Interviewer: The target is an extradiol dioxygenase from a Chloroflexota bacterium, possibly one domain of it. Its sequence: MSGLISGAHVMIFSRDPEADRTFFKDVLGLDSVDSGAGWLIFALPPTEVGIHPTDEAEHHQLYLLCEDIETTARELAGKGVLLKRPFDEARWGRVTEITLPGGGRIGLYQAKHPLAHRRTESSAAQR
The binder is a nanobody, numbered here straight along its chain. The starting sequence: QVQLQESGGGLVQAGGSLRLSCAASGNTSSLYIFGWYRQAPGKEREFVAAISSRGITNYADSVKGRFTISRDNAKNTVYLQMNSLKPEDTAVYYCASNYQKYWGQGTQVTVSS

The predicted pose of the binder on its target:
């Protein structure tokens, strides 16, 4: 990246922001900064963007990535997170949907393709 | 310090109803989510229903249409109205807040056929 873009900022518009922030803070354990008066902004793990065809209205979706959706889903369910079952299966990945406590939904995704930010070998082996 | 206390469990015939209560006490100002979970003998604990501080509700598929979660913010109390009870609803029911951060001690619900 030659400096035109330095990062991405994802907005989730919530009917209950404090409840949704509790999910990101206490379930996902993400670090955050306070942008003022308790408006926490969370650091996401590395991200990628995919462009998928659709015959419906244009829209955006957020998917959290995981290495093993069965293990991740079991752990989240054990913490009381509501997940859509059964998982959707596709050539490109395995997908489910997390219901946020404020009522919105985000995806949970195990890719069956190389990740845009992931090296083919462990980065620990290269240091 | 937060304490959650469930009440309202008991024995009921299939098709009957029960109402569980969960009273929260202590430092409750940061409790944004309340939930009900249940654990039957030999099974893992499972999610039943949750309600956010602004009243947004979520339900497990197995209880949708039969159970209703509600809250009274003035009393710091959360309710679970359980209708059309089935033997498979038999379990210890736990109140929890902020997912699994705070737990009650549980109340037994037994549904006889």
């Amino acid at each position: 990246m030659s400096g035109l873009i330095s990062g991405a900022h994802v907005m989730i518009f919530s009917r209950d922001p404090e409840a949704d922030r509790t999910f990101f803070k206490d379930v996902l354990g993400l670090d955050s900064v306070d942008s003022g008066a308790g408006w926490l902004i969370f650091a996401l793990p590395p991200t990628e963007v995919g462009i998928h065809p659709t015959d419906e209205a244009e829209h955006h979706q957020l998917y959290l990535l995981c290495e093993d959706i069965e293990t991740t889903a079991r752990e989240l369910a054990g913490k009381g997170v509501l997940l859509k079952r059964p998982f959707d299966e596709a050539r490109w990945g395995r997908v489910t949907e997390i219901t946020l406590p404020g009522g919105g939904r985000i995806g949970l995704y195990q890719a069956k393709h190389p990740l845009a930010h992931r090296r083919t070998e462990s980065s620990a082996a290269q240091r | 310090q937060v304490q959650l206390q469930e009440s309202g469990g008991g024995l009921v015939q299939a098709g009957g109803s029960l109402r569980l209560s969960c009273a929260a006490s202590g430092n409750t100002s940061s409790l944004y989510i309340f939930g009900w979970y249940r654990q039957a003998p030999g099974k893992e604990r499972e999610f039943v229903a949750a309600i956010s501080s602004r009243g947004i509700t979520n339900y497990a598929d197995s209880v949708k249409g039969r159970f209703t979660i509600s809250r009274d913010n003035a009393k710091n109390t959360v309710y679970l109205q359980m209708n059309s009870l089935k033997p498979e609803d038999t379990a210890v029911y736990y109140c929890a807040s902020n997912y699994q951060k705070y737990w009650g001690q549980g109340t037994q619900v037994t549904v006889s056929s």
Where do the two meet?

Designer: On a patch built from the target's helical residues Pro17 to Val27 and Ala77 to Lys79, plus nearby loops holding Arg15, Asp16, Gly80 to Leu82, Pro101 and Gly102. The binder's CDR1 brings Tyr32 to Glu18 and Ile33 to Ala19, Thr22 and Pro101. In CDR2, Ser52, Ser53 and Arg54 gather at Asp16, while Asn58 touches Leu82. In CDR3, Tyr99 lies among Phe23, Val27, Gly80, Val81 and Pro101. All of this is modelled: the structures are computed, and every gain or loss in binding is a forecast, not a laboratory result.

Interviewer: Start with Ile33His/Ile56Val, one replacement in CDR1 and one in CDR2.

Designer: This mutant is a far poorer predicted binder, so the parent stays. Ile33 packs against the target's Ala19, Thr22 and Pro101, and Ile56 against Arg15 and Gly102. The model cannot place the mutant reliably, so its new contacts are unknown. Polar histidine probably suits the largely nonpolar surroundings of position 33 less well, but the two replacements can't be separated.

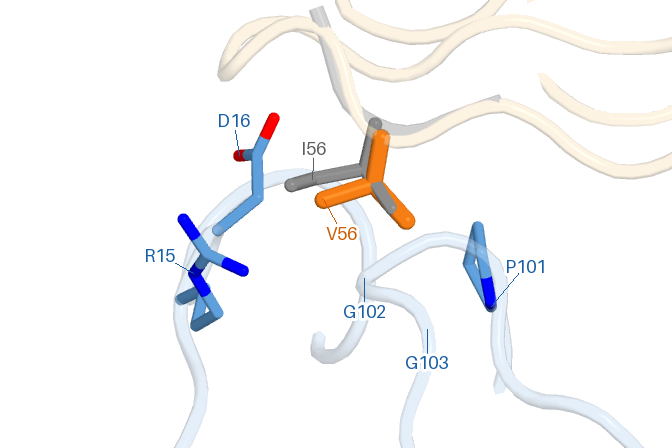
Ile56Val modelled onto the parent's pose, with the old side chain in gray, the new one in orange and target residues, including Arg15 and Gly102, in blue. Throughout, dashed lines are the polar contacts of just the one model drawn; some don't hold up in repeat predictions, and the text doesn't count them.

Interviewer: Next, Ser53Leu alone, in CDR2.

Designer: A poorer predicted binder than the parent, which is kept. Ser53 makes two hydrogen bonds to the target's Asp16, one from its backbone and one from its side chain. Leu53 has neither and only grazes Asp16. A likely reason is that leucine's side chain cannot hydrogen-bond to an acid.

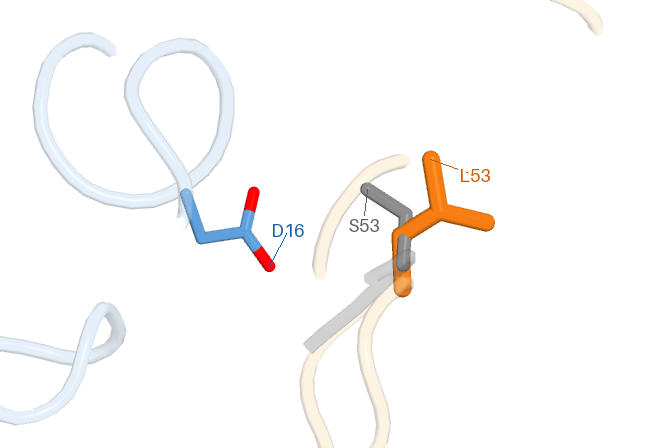
Ser53Leu beside the target's Asp16.

Interviewer: Then Asn98Val, a single replacement in CDR3.

Designer: That makes a far poorer predicted binder, and the parent is unchanged. Asn98 packs on the target's Thr22, and the valine mutant has no dependable pose to compare. Valine gives up asparagine's polar group, but the one listed contact is simple packing, which doesn't explain so large a drop.

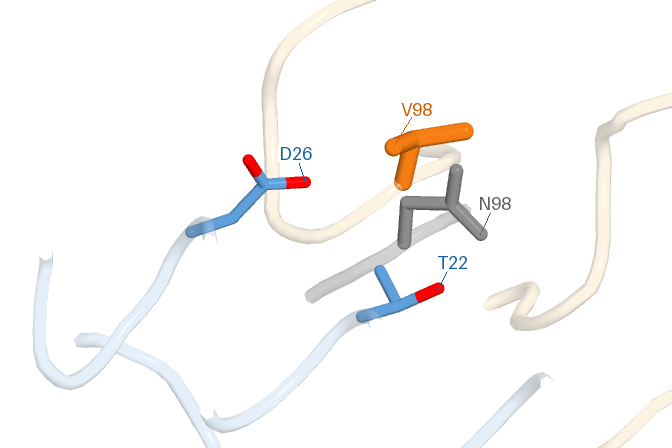
Asn98Val near the target's Thr22 and Asp26.

Interviewer: Tyr32Arg/Tyr99Met changes CDR1 and CDR3 together.

Designer: The pair is a poorer predicted binder, and the parent carries on. Tyr32 sits on the target's Glu18; Tyr99 covers Phe23, Val27, Gly80, Val81 and Pro101. Neither new side chain can be positioned with confidence. Arginine's charge might have suited Glu18, so the loss of the aromatic ring at 99 is one plausible cause, though not a proven one.

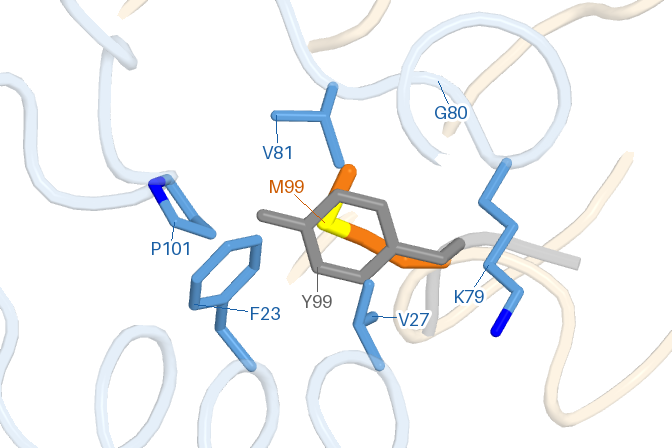
Tyr99Met, from the mutant Tyr32Arg/Tyr99Met, near the target's Phe23, Val27 and Pro101.

Interviewer: What about Asn58Ser/Tyr99Gln, in CDR2 and CDR3?

Designer: It is predicted to bind far less well than the parent, which remains in place. Asn58 touches the target's Leu82, and Tyr99 has the broad nonpolar contact just described. The mutant's pose is too uncertain to read. Glutamine is polar and has no ring, a doubtful match for Phe23 and Val27, but the smaller Ser58 may contribute too.

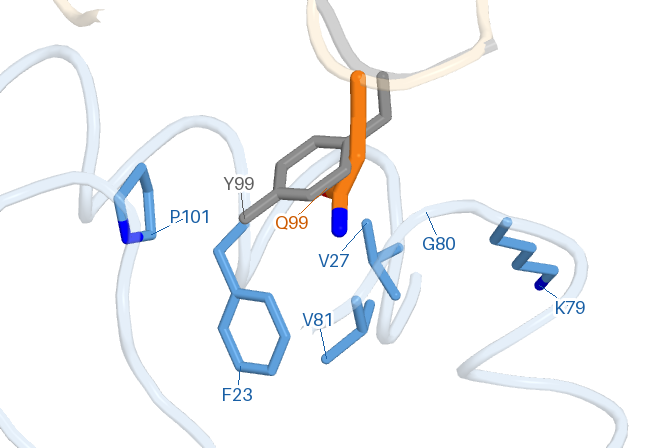
Tyr99Gln, from the mutant Asn58Ser/Tyr99Gln, modelled onto the parent's pose near the target's Phe23, Val27 and Val81.

Interviewer: Ile33Val/Asn58Trp trims a CDR1 side chain and enlarges one in CDR2.

Designer: This one is a better predicted binder, and it becomes the parent. Trp58 packs on the target's Gly80 and Leu82, and its side chain hydrogen-bonds to the backbone of Gly80; Asn58 touched only Leu82. Val33 keeps Pro101 but leaves Ala19 and Thr22, which Tyr32 now reaches. Ser52 swaps its hydrogen bond to Asp16 for one to the backbone of Pro101. Tryptophan's large aromatic surface plausibly helps, though the replacements came as a pair.

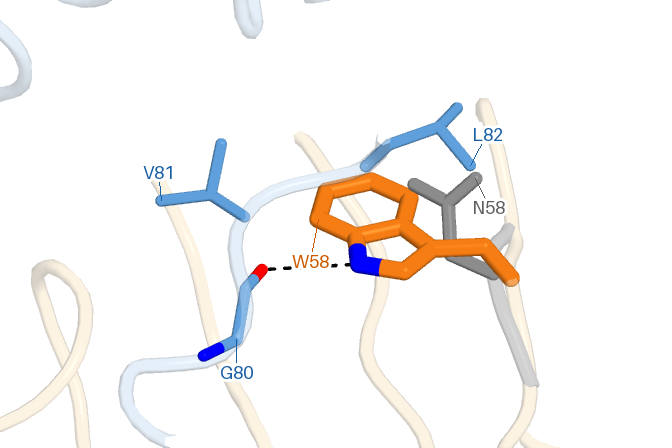
Asn58Trp near the target's Gly80, Val81 and Leu82, with the old binder laid onto the new pose.

Interviewer: From that parent, Trp58Lys.

Designer: A far poorer predicted binder, so Trp58 stays. The tryptophan's packing on the target's Gly80 and Leu82 and its hydrogen bond to Gly80 are the contacts at stake, and the lysine mutant yields no trustworthy pose. Lysine is charged and lacks the aromatic surface, which probably fits this spot badly. Here the replacement stands alone, so the drop belongs to it.

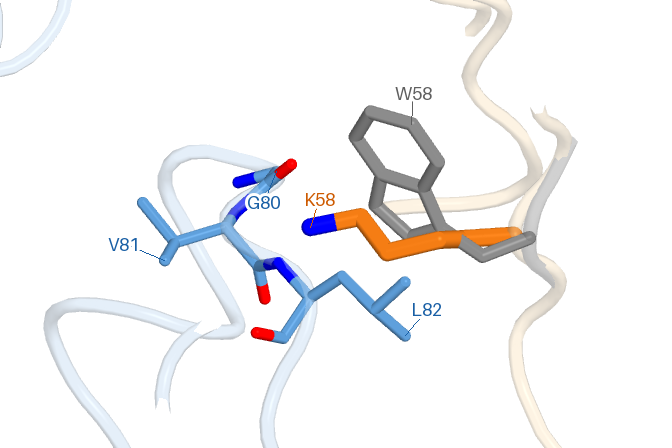
Trp58Lys modelled onto the parent's pose near the target's Gly80 and Leu82.

Interviewer: Arg54Lys/Tyr99Ile pairs a CDR2 replacement with one in CDR3.

Designer: Predicted binding falls far below the parent's, and the parent holds. Arg54 packs on the target's Arg15, Asp16 and Gly102, despite lying close to Arg15's like charge. Tyr99 still covers the nonpolar patch around Phe23 and Val27. The model offers no firm placement for the mutant. Lysine keeps the positive charge and isoleucine stays nonpolar, so the missing aromatic ring is a reasonable suspect, but no more than that.

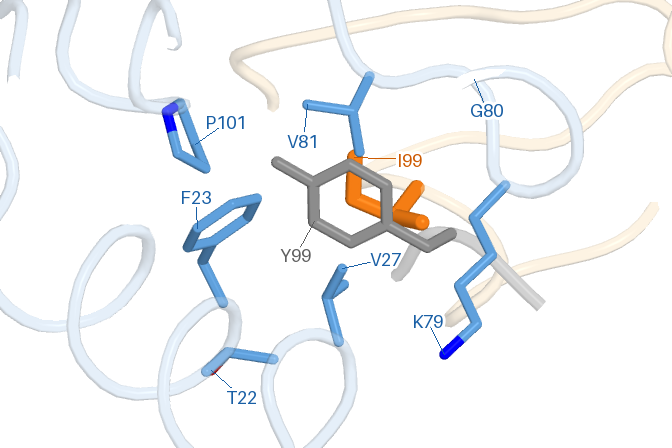
Tyr99Ile, from the mutant Arg54Lys/Tyr99Ile, near the target's Phe23, Val27 and Pro101.

Interviewer: Ser52Gly removes a side chain from CDR2.

Designer: It is a far better predicted binder and the new parent. Ser52 packed on the target's Pro101 and hydrogen-bonded to its backbone; Gly52 barely meets Asp16 and Ala19. The gains lie elsewhere: Val33 moves from Pro101 to Ala19 and Thr22, and Ser53 adds a backbone hydrogen bond to Asp16, while Tyr32 gives up Ala19 and Thr22. Perhaps the smaller residue lets its neighbors settle closer, but the contacts alone don't account for the size of the gain.

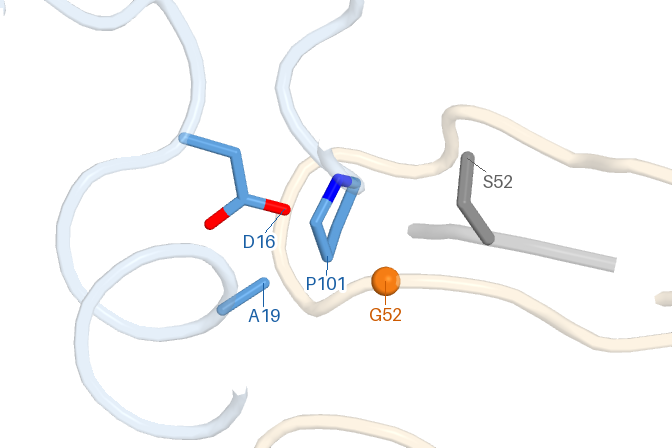
Ser52Gly near the target's Asp16, Ala19 and Pro101.

Interviewer: Now Tyr59Phe/Tyr99Lys, at the end of CDR2 and in CDR3.

Designer: The mutant is a far poorer predicted binder, and the parent is retained. Tyr59 only brushes the target's Leu82, whereas Tyr99 now packs on Thr22, Phe23 and Val27. No reliable pose emerges. A charged lysine facing Phe23 and Val27 is the likelier problem, since Tyr59 contributes so little contact, but the pair leaves that open.

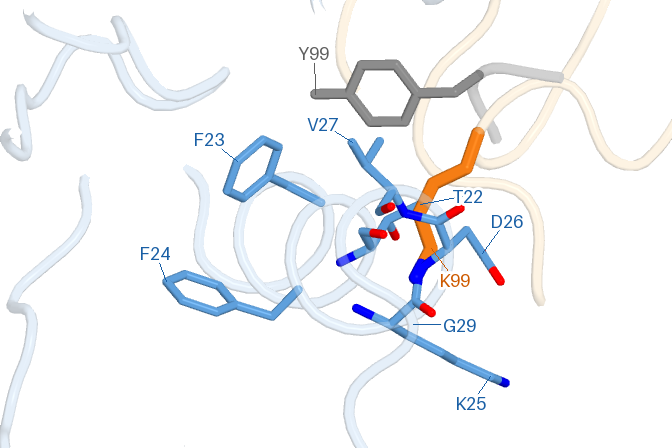
Tyr99Lys, from the mutant Tyr59Phe/Tyr99Lys, modelled onto the parent's pose near the target's Thr22, Phe23 and Val27.

Interviewer: And Tyr59Trp/Tyr99Val, at the same two positions?

Designer: Again the parent survives, because this mutant is predicted to be a far weaker binder. The starting contacts are the same: Tyr59 at the edge of Leu82, Tyr99 on Thr22, Phe23 and Val27. The mutant's own contacts cannot be read with confidence. Valine is nonpolar but much smaller than tyrosine, so it probably covers less of the patch.

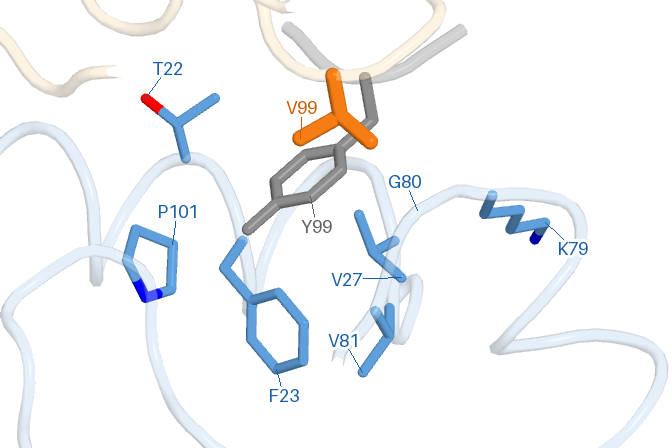
Tyr99Val, from the mutant Tyr59Trp/Tyr99Val, near the target's Thr22, Phe23 and Val27.

Interviewer: Ser53Val returns to CDR2 with a single replacement.

Designer: A poorer predicted binder; Ser53 remains in the parent. Val53 keeps the backbone hydrogen bond to the target's Asp16 but loses the one from the serine side chain. Nearby, Arg54 also loses its hydrogen bond to the backbone of Arg15. Valine has no polar group to replace what serine offered, which fits the decline.

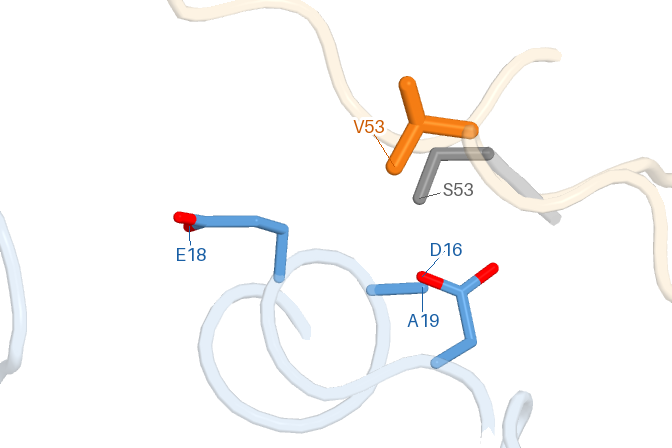
Ser53Val near the target's Asp16, Glu18 and Ala19.

Interviewer: Tyr32Trp/Tyr99Pro alters CDR1 and CDR3.

Designer: This is a far poorer predicted binder, leaving the parent as it was. Tyr32 packs on the target's Glu18, and Tyr99 on Thr22, Phe23 and Val27. With the mutant, the model settles on no clear arrangement. Trp32 is still aromatic, while Pro99 is small, rigid and ringed without being aromatic, so position 99 looks the likelier source of trouble. The pair cannot confirm it.

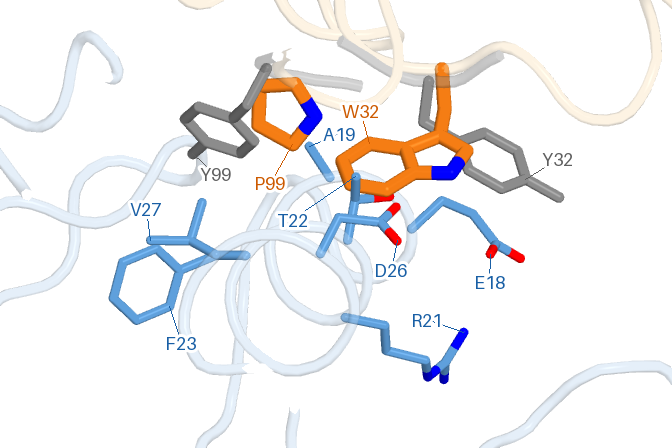
Tyr32Trp/Tyr99Pro modelled onto the parent's pose near the target's Glu18, Thr22, Phe23 and Val27.

Interviewer: Ser53Leu/Tyr99Phe brings leucine back at 53, now with phenylalanine at 99.

Designer: The pair is a better predicted binder and takes over as the parent. Leu53 keeps the backbone hydrogen bond to the target's Asp16, loses the side-chain one, and packs on Glu18. Phe99 holds Thr22, Phe23 and Val27 and adds Pro101. Arg54 gives up its hydrogen bond to the backbone of Arg15 but packs on Pro17 and forms a salt bridge with Glu18. Phenylalanine keeps the aromatic ring without the hydroxyl, which plausibly suits this nonpolar patch. How much each replacement contributes is unknown.

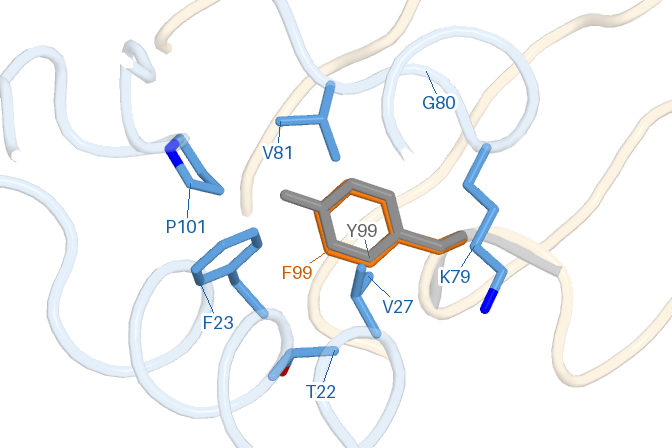
Tyr99Phe, from the mutant Ser53Leu/Tyr99Phe, near the target's Phe23, Val27 and Pro101.

Interviewer: Next, Gly52Arg/Lys101Tyr, in CDR2 and CDR3.

Designer: Far poorer as a predicted binder, so neither replacement is kept. Gly52 barely touches the target's Asp16 and Ala19. Lys101 forms a salt bridge with Asp26, though it also sits near the like charge of Lys25. The mutant has no pose firm enough to interpret. Tyrosine cannot make that salt bridge, and arginine puts bulk where glycine had none; either could matter.

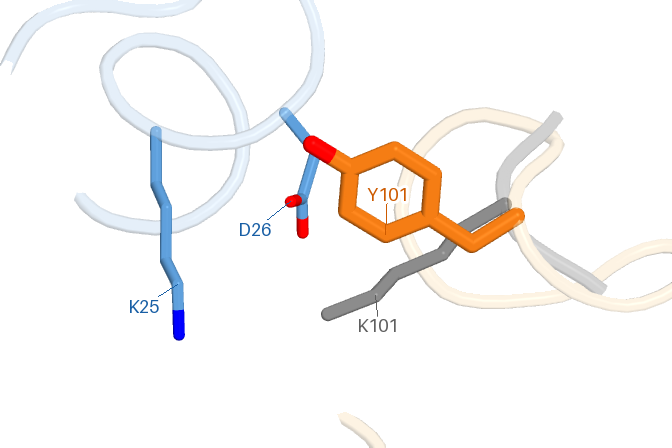
Lys101Tyr, from the mutant Gly52Arg/Lys101Tyr, modelled onto the parent's pose near the target's Lys25 and Asp26.

Interviewer: Gly55Met/Phe99Asn?

Designer: The parent keeps its place: this mutant is a far poorer predicted binder. Gly55 only skims the target's Asp16, while Phe99 packs on Thr22, Phe23, Val27 and Pro101. The new contacts are unresolved. Asparagine is small and polar, probably a poor substitute for an aromatic ring here, though the added bulk of Met55 may also hurt.

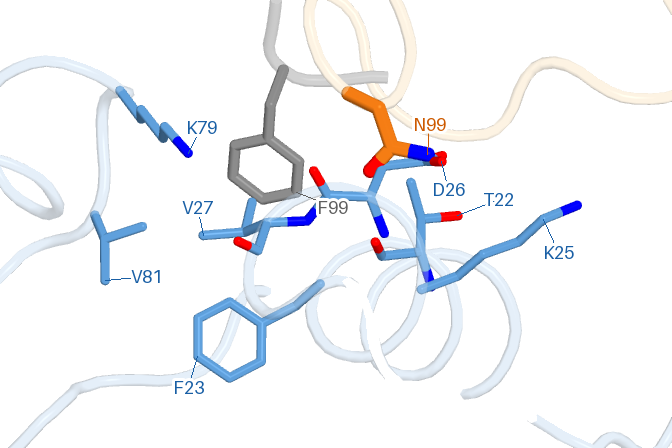
Phe99Asn, from the mutant Gly55Met/Phe99Asn, modelled onto the parent's pose near the target's Thr22, Phe23 and Val27.

Interviewer: And Val33Phe, alone in CDR1?

Designer: It is a far poorer predicted binder, and the parent stands. Val33 packs on the target's Ala19 and Thr22; the phenylalanine mutant cannot be placed with confidence. The larger ring is probably too bulky for the space valine fills.

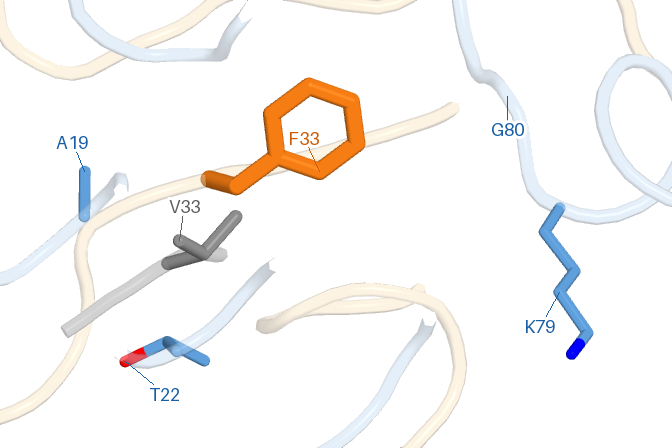
Val33Phe near the target's Ala19, Thr22, Lys79 and Gly80.

Interviewer: So which design ends up best?

Designer: The parent from Ser53Leu/Tyr99Phe. Against the starting design it carries Ile33Val, Ser52Gly, Ser53Leu, Asn58Trp and Tyr99Phe, and it is a far better predicted binder. Its sequence: QVQLQESGGGLVQAGGSLRLSCAASGNTSSLYVFGWYRQAPGKEREFVAAIGLRGITWYADSVKGRFTISRDNAKNTVYLQMNSLKPEDTAVYYCASNFQKYWGQGTQVTVSS

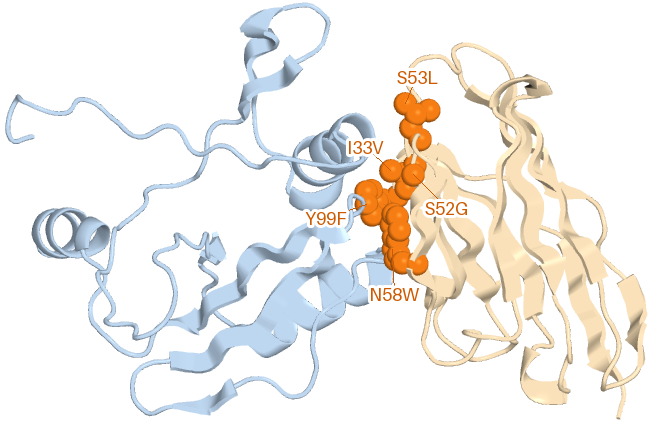
The whole final complex, with the target in pale blue, the binder in pale orange and the side chains that differ from the start as orange spheres.

Interviewer: What does this target want from a binder?

Designer: The predictions favor an aromatic side chain at position 99, against the target's Thr22, Phe23, Val27 and Pro101. Tyrosine and phenylalanine both serve; methionine, glutamine, isoleucine, lysine, valine, proline and asparagine all came with losses, though always beside a second replacement. At 58 they favor tryptophan over lysine, on Gly80 and Leu82.

Position 33 wants a modest nonpolar side chain near Ala19 and Thr22: valine works, phenylalanine is too much, and histidine fared badly in a pair. Position 52 favors glycine over serine, and arginine there failed only in company. Asn98, on Thr22, is best left alone, since valine is costly.

Position 53 depends on context. Serine can hydrogen-bond to Asp16 through its side chain, and leucine or valine alone did worse, yet leucine sits in the best design alongside Phe99. Near the acids, positive charge looks useful: Arg54 pairs with Glu18 and Lys101 with Asp26, though neither was tested by itself. Above all, avoid putting polar or charged groups against the nonpolar patch, or bulk where the fit is already close.